A nanobody against a Bacillota ribonuclease P protein

The starting design was a nanobody that sat against a helical face and the C-terminal tail of the ribonuclease P protein component from a Bacillota bacterium. Every structure and binding effect described here was predicted by computation, and none was measured.

Target sequence: MKVGRLTKNREFRQVYKQGQAYVGRYVVLYVLPRQSSKVTRTGFTVGKKVGGAVQRNRVRRRLKEAYGLLKPRIRAGYDLVFVARPRALTVRFQVLREEVRFLCTRAKLLIIKEGPISG

Starting nanobody: QVQLVETGGGLVQPGGSLKLSCAASGSISSLDSVGWYRQAPGKQRELVATMFSSGTTMSEDSVKGRFTISRDNAKNTVYLQMNSLKPEDTAVYYCNADYDGGELYRYWGQGTQVTVSS

The two are predicted to dock like this:
Amino acid sequence: MKVGRLTKNREFRQVYKQGQAYVGRYVVLYVLPRQSSKVTRTGFTVGKKVGGAVQRNRVRRRLKEAYGLLKPRIRAGYDLVFVARPRALTVRFQVLREEVRFLCTRAKLLIIKEGPISG
Amino acid sequence: QVQLVETGGGLVQPGGSLKLSCAASGSISSLDSVGWYRQAPGKQRELVATMFSSGTTMSEDSVKGRFTISRDNAKNTVYLQMNSLKPEDTAVYYCNADYDGGELYRYWGQGTQVTVSS
């Protein structure tokens, strides 16, 4: 199973420079479309103001988990970077999940089937 | 399958207020989210506000502080309170519901017109 991860500093820098930002209370999502890409790649960063290394690693894991639950609904062809903000340290996991989904909805990243229209 | 019916649209002067309602045929607490979108003439439909199953609400920056989404579970109804209305808020407003039962489905109402004009 392929894992779509951004791993190189230049990949992150390109997304920050060229991608569109969607700002939430706990997370910022950067979205860069990638022509001819068959996969969506993701990176997760945690701002230094969030806390020490243990706290930042915990927030990163929680953010990865929140995205992972949504990943089957995500369109191919993007580079995404999720940046945790300081308030992400204390947010309840369900709220973090919901914000990740909200940001992905704003960015039109979700594969959505239209339900039948009444009338 | 979820059916949604919006009411409460109309003509209002700038600075005025309006409250939209969205009556749902199924329990709104069983949905992943409910919310409001709007579409102005010649523009794409854009997200306005969302309420998640946890009760958490989130809204677009352009309406923060002016629009409030809420619900009444007993009436199975979602509301959008719109204050300090501007001509830029003129649009057809659509209620939506999202349900994830293995695939993500989105259901729409038929819309209600809001016009902000002197």

Numbering runs sequentially along each chain, without an antibody scheme. The binder's CDR2 covered the helix bearing target Glu98, Glu99, Arg101 and Phe102. CDR3 paired its acidic residues with target Arg73, Arg101 and Lys113, then ran along the tail, hydrogen-bonding backbone to backbone. Each mutant was made from the best design so far, called the parent, and compared with it.

The first mutant combined Phe52Tyr and Thr56Asn in CDR2. Phe52 had packed against target Glu98, Arg101 and Phe102, while Thr56 hydrogen-bonded to Glu98. Predicted binding was about the same, and the parent was retained. Tyr52 kept the packing and added a hydrogen bond to the Phe102 backbone, and Asn56 still bonded to Glu98, so both appeared to do their predecessors' jobs.

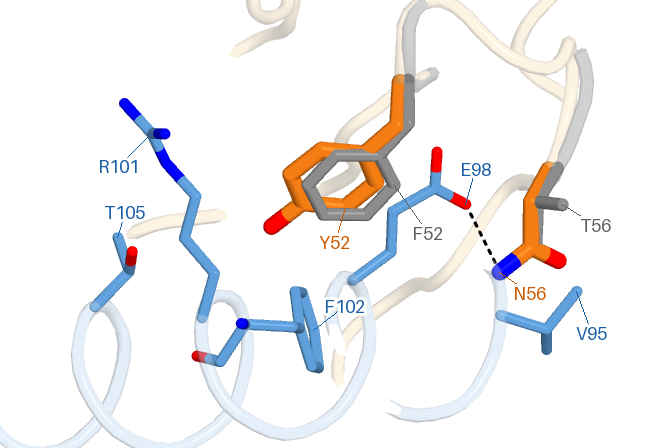
Phe52Tyr and Thr56Asn near target Glu98, Arg101 and Phe102, with old side chains in gray, new ones in orange and target residues in blue. Throughout, dashed lines are the polar contacts of just the one model drawn; a bond that most other predictions lack is treated as absent in the text.

Phe52His put a smaller, more polar ring against those same three target residues. The calculation strongly disfavored it. His52 packed only on Glu98, which suggested that a larger, more hydrophobic ring was needed to cover Phe102 and the Arg101 side chain.

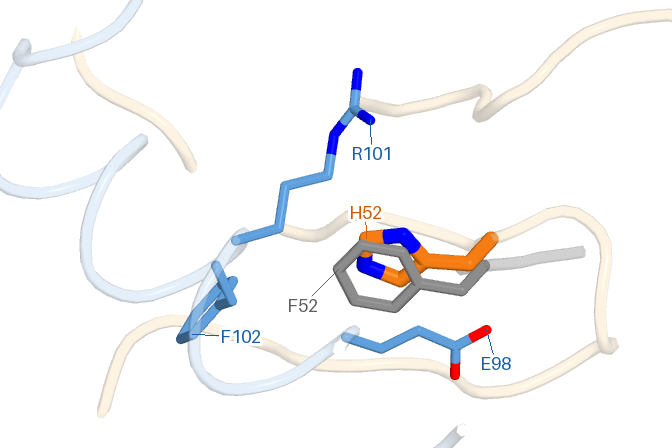
Phe52His beside target Glu98, Arg101 and Phe102.

Asp98Gln and Glu103Gln neutralized two CDR3 residues that had formed salt bridges with target Arg101 and Lys113, respectively. The predicted effect was roughly neutral, and neither was kept. Gln98 hydrogen-bonded to Arg101, Gln103 still packed on Lys113, and binder Arg106 gained a salt bridge with target Glu114. These contacts may have offset the lost charge pairs.

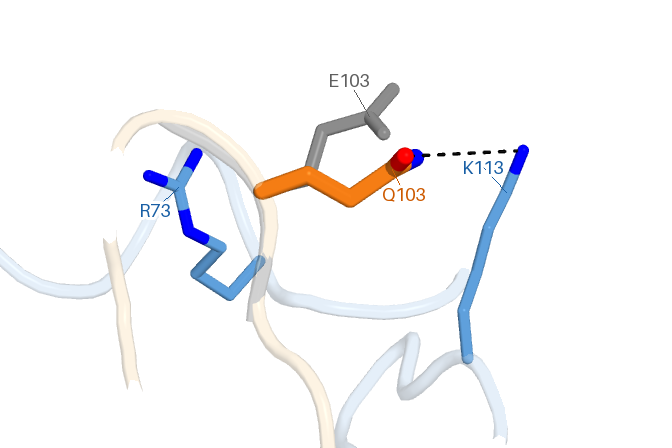
Glu103Gln with target Arg73 and Lys113.

Tyr107Asp replaced a CDR3 ring that lay on Gly115 and Pro116 of the target's tail. Predicted binding was much weaker. Asp107 only grazed Ile117, and binder Asp100 lost its salt bridge with target Arg73, although some contacts formed elsewhere. A short carboxylate was probably a poor substitute for a flat ring against glycine and proline.

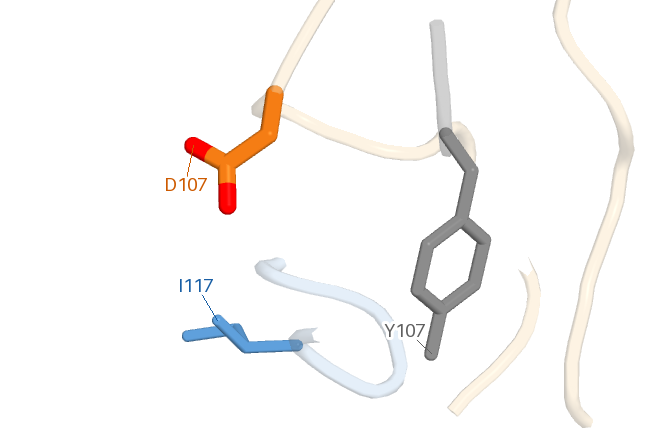
Tyr107Asp near target Ile117, with the old binder laid onto the new pose.

Ser33Gly and Phe52Pro came together. Ser33, in CDR1, had just brushed target Arg101, next to the patch under Phe52. The predicted effect was strongly negative. Gly33 made no lasting contact, Pro52 packed only on Glu98, and binder Thr56 lost its hydrogen bond. The resemblance to the histidine mutant pointed to the missing ring, though the glycine may have contributed.

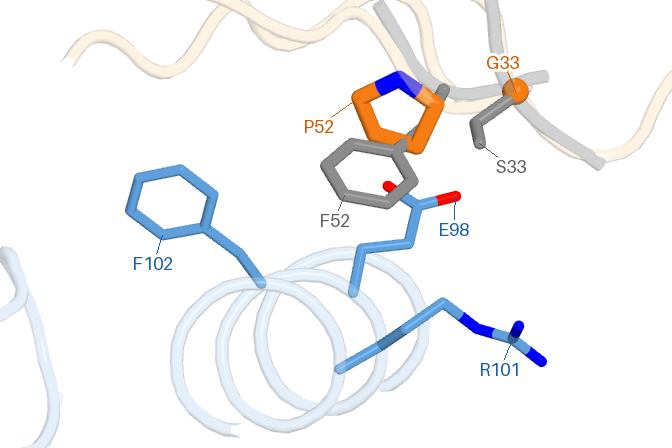
Phe52Pro and Ser33Gly with target Glu98, Arg101 and Phe102.

Arg106Leu changed a binder CDR3 residue that packed on target Ile112 and made backbone hydrogen bonds with Lys113 and Gly115. This mutant was heavily disfavored by the calculation. Leu106 preserved all those contacts, while neighboring Leu104 stopped packing on Ile112. That small difference did not readily explain so large a loss.

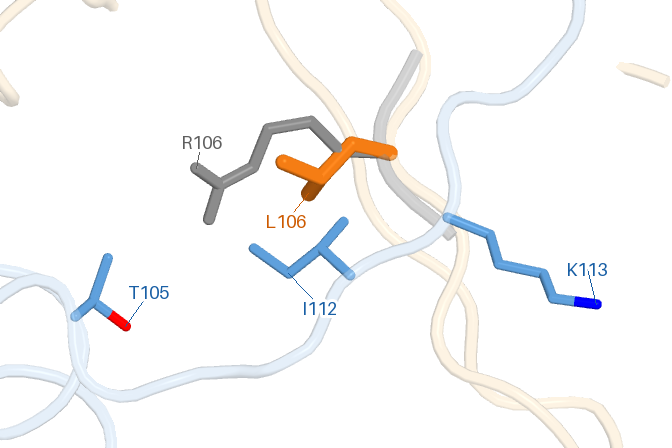
Binder Arg106Leu near target Thr105, Ile112 and Lys113.

Ser54Phe enlarged a CDR2 residue that touched target Gln94 and hydrogen-bonded to Glu98. Predicted binding came out weaker. Phe54 packed on both but bonded to Glu98 only through its backbone. Despite several new contacts elsewhere, a bulky ring seemed to suit this polar spot less well than a hydroxyl.

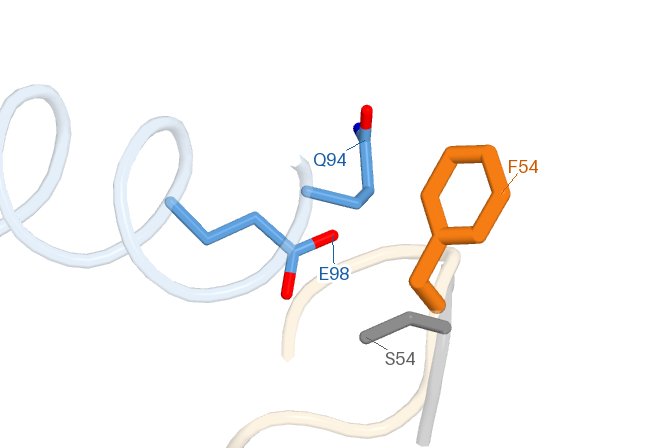
Ser54Phe beside target Gln94 and Glu98.

Phe52Tyr was paired next with Tyr107Arg, altering the ring on target Glu98, Arg101 and Phe102 and the ring on Gly115 and Pro116. The calculation disfavored the pair. Tyr52 held its packing, whereas Arg107 kept Gly115 but lost Pro116. Since Tyr52 had been tolerated in the first mutant, position 107 was the likelier cause.

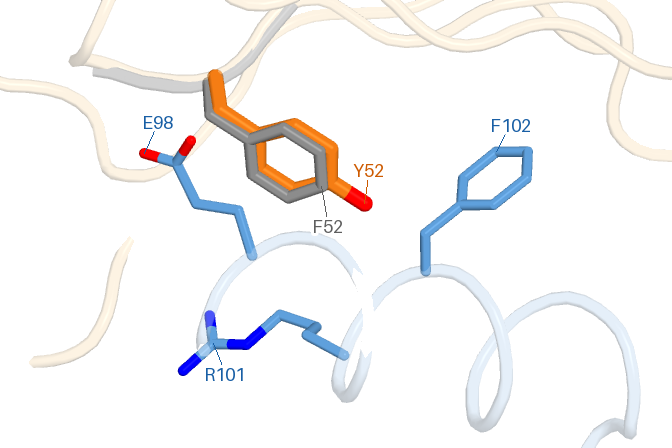
Phe52Tyr against target Glu98, Arg101 and Phe102.

Met58Phe replaced a CDR2 side chain lying across target Glu98, Glu99 and Phe102. Predicted binding hardly changed, and the parent stayed. Phe58 touched the same three residues, so a plain ring apparently offered nothing beyond methionine.

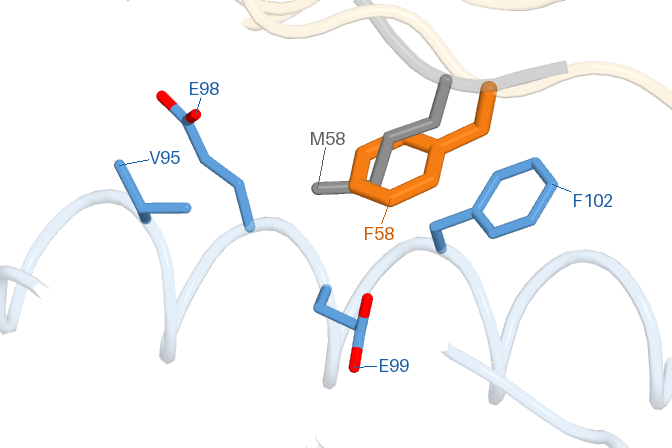
Met58Phe with target Val95, Glu98, Glu99 and Phe102.

Tyr105Val shortened a CDR3 residue that rested on target Lys113. The predicted effect was positive, and this mutant became the parent. Val105 still packed on Lys113. Elsewhere, binder Asp32 gained a salt bridge with target Arg101, binder Arg106 moved near that same positive charge, and Leu104 left target Leu110. Valine favors extended backbones and may have steadied the pairing with the tail, but the contacts gave no clear explanation.

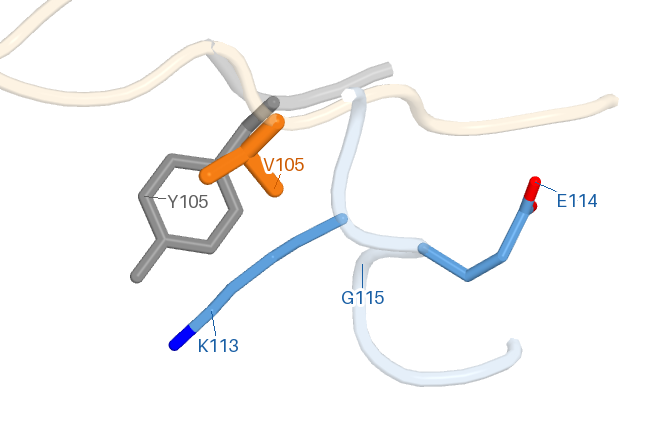
Tyr105Val along target Lys113, Glu114 and Gly115.

Asp32Glu and Asp98Leu changed a CDR1 and a CDR3 aspartate, both salt-bridged to target Arg101. Predicted binding was weaker than the parent's. Glu32 kept its bridge, while Leu98 packed on Ile112 instead, and the framework gained hydrogen bonds to target Ser118. Losing a polar partner for Arg101 may have mattered, since glutamine had kept one, but neither replacement was tested alone.

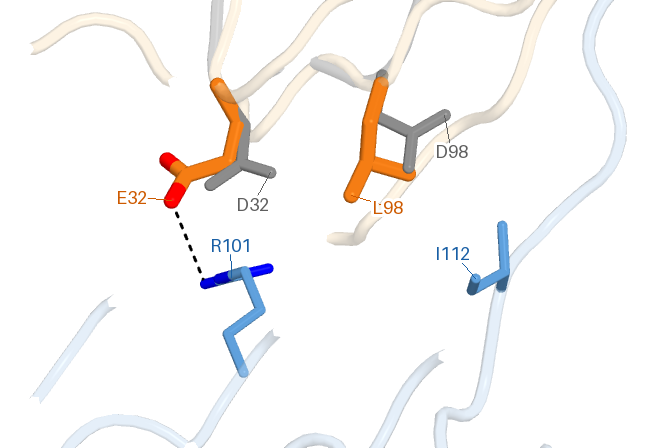
Asp32Glu and Asp98Leu with target Arg101 and Ile112.

Ser53Arg and Met58Tyr were combined in CDR2. Ser53 had no consistent target contact, and Met58 lay on Glu98, Glu99 and Phe102. The calculation favored this mutant, and both replacements were carried forward. Arg53 only skimmed Gln94 and Glu98. Tyr58 packed on target Arg25, Glu99 and Phe102 and hydrogen-bonded to Glu99, while binder Asp100 took over the Arg101 salt bridge from Asp32 and Asp98. Given the neutral result with phenylalanine, the tyrosine hydroxyl was a plausible contributor, though its effect was not isolated.

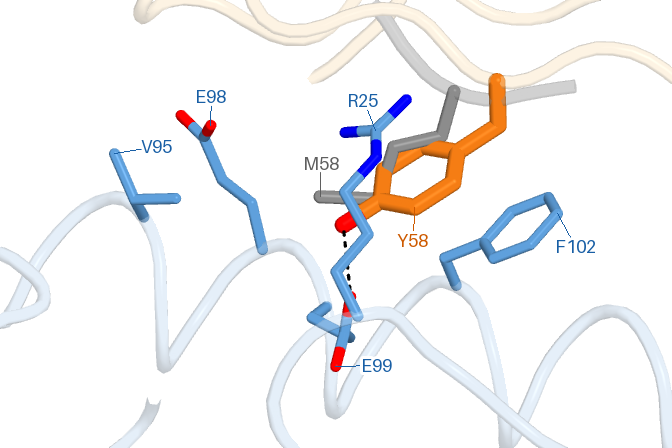
Met58Tyr among target Arg25, Glu98, Glu99 and Phe102.

Thr50Pro in CDR2 came with Gly102Ser in CDR3. By now Thr50 had no stable target contact, and Gly102 bonded through its backbone to target Arg73. Predicted binding was stronger, making this the new parent. Pro50 packed on target Phe102 as binder Leu47 left it. Ser102 kept the Arg73 bond, and binder Gly101 added another. Both replacements restrict the backbone and might have helped shape the loops, but their shares could not be separated.

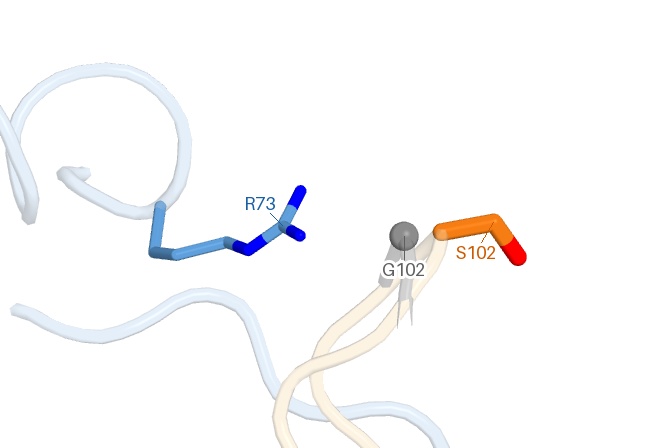
Gly102Ser beside target Arg73.

Thr56Arg put a long, positive side chain where threonine hydrogen-bonded to target Glu98. The predicted effect was large and negative. Arg56 formed a salt bridge with Glu99 and packed on Phe102, but sat close to target Arg25. The binder shifted, losing the Pro50 packing and the Tyr58 hydrogen bond. Bulk and charge repulsion probably outweighed the new bridge.

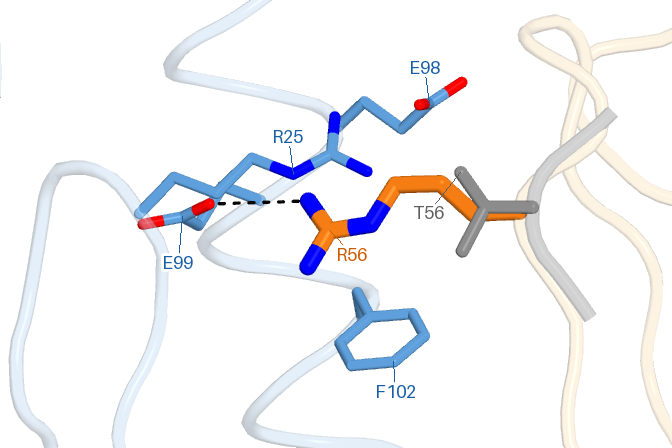
Thr56Arg near target Arg25, Glu98, Glu99 and Phe102, with the old binder laid onto the new pose.

Ser54Thr added a methyl group to a residue now bonded to target Glu98 through both backbone and side chain. The calculation showed no real preference, so serine stayed. Thr54 kept both bonds and packed on Gln94 and Glu98, consistent with the hydroxyl mattering more than added packing.

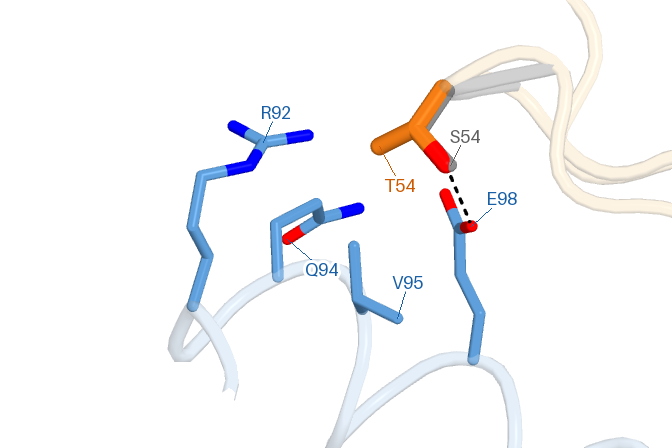
Ser54Thr with target Arg92, Gln94, Val95 and Glu98.

Tyr58Val removed the ring that packed on target Glu99 and Phe102 and hydrogen-bonded to Glu99. Predicted binding weakened. Val58 touched only Phe102 and was presumably too short to span both residues as methionine, phenylalanine and tyrosine had.

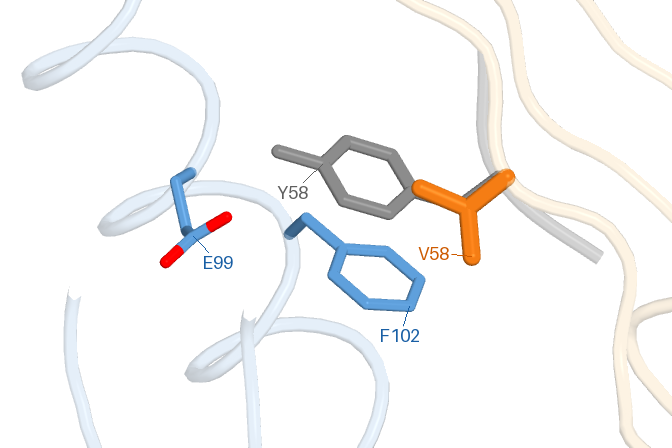
Tyr58Val beside target Glu99 and Phe102.

Phe52Gln and Arg53Glu replaced the ring on target Glu98, Arg101 and Phe102 and its neighbor, which lightly touched Gln94 and Glu98. The pair was strongly disfavored by the calculation. No reliable binding pose emerged, so new contacts could not be assigned. Losing the ring and placing an acid near Glu98 could both have hurt.

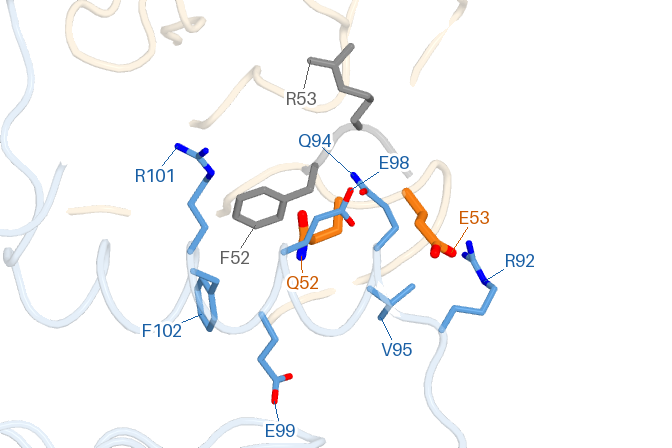
Phe52Gln and Arg53Glu laid onto the earlier design's pose, near target Gln94, Glu98, Arg101 and Phe102.

Arg53Pro changed only that light contact with target Gln94 and Glu98. The predicted effect was negligible, and arginine was retained. Pro53 grazed the same residues, suggesting that the arginine's charge contributed little and that Tyr58 had supplied more of their joint gain.

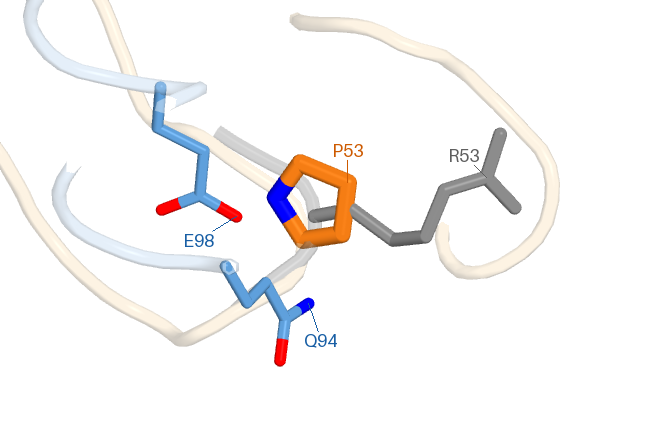
Arg53Pro near target Gln94 and Glu98.

The best design overall carried Thr50Pro, Ser53Arg, Met58Tyr, Gly102Ser and Tyr105Val. Its predicted binding was much stronger than the starting design's, and its interface was modelled with confidence.

Final nanobody: QVQLVETGGGLVQPGGSLKLSCAASGSISSLDSVGWYRQAPGKQRELVAPMFRSGTTYSEDSVKGRFTISRDNAKNTVYLQMNSLKPEDTAVYYCNADYDGSELVRYWGQGTQVTVSS

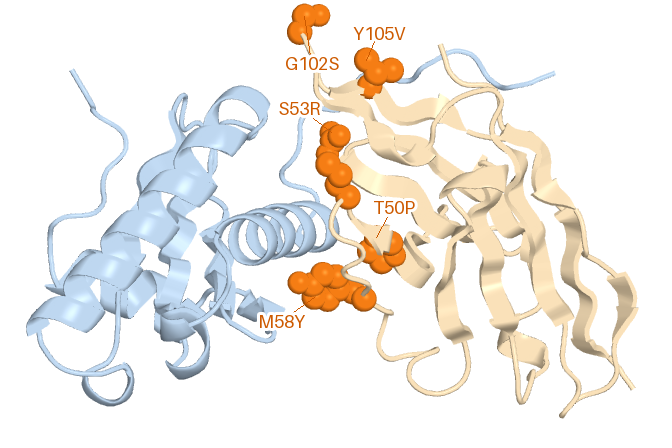
The whole final complex, with the target in pale blue, the binder in pale orange and side chains that differ from the start as orange spheres.

On this target's helix, the predictions favored phenylalanine or tyrosine at binder position 52 to cover target Arg101 and Phe102. They favored a small hydroxyl at 54 and a short polar side chain at 56 for target Glu98, and at 58 a long side chain, probably best tyrosine, to reach Glu99. Pro50 and Ser102 were favored as a pair, with binder Asp100 bridging target Arg73 and Arg101. Along the tail, they favored backbone pairing through CDR3, with Val105, Arg106 and a Tyr107 ring on target Pro116. Position 53 accepted arginine or proline, and the charges at 98 and 103 appeared dispensable when both became glutamine. The calculations argued against losing the large ring at 52 or 107, phenylalanine at 54, arginine at 56, valine at 58 and leucine at 106.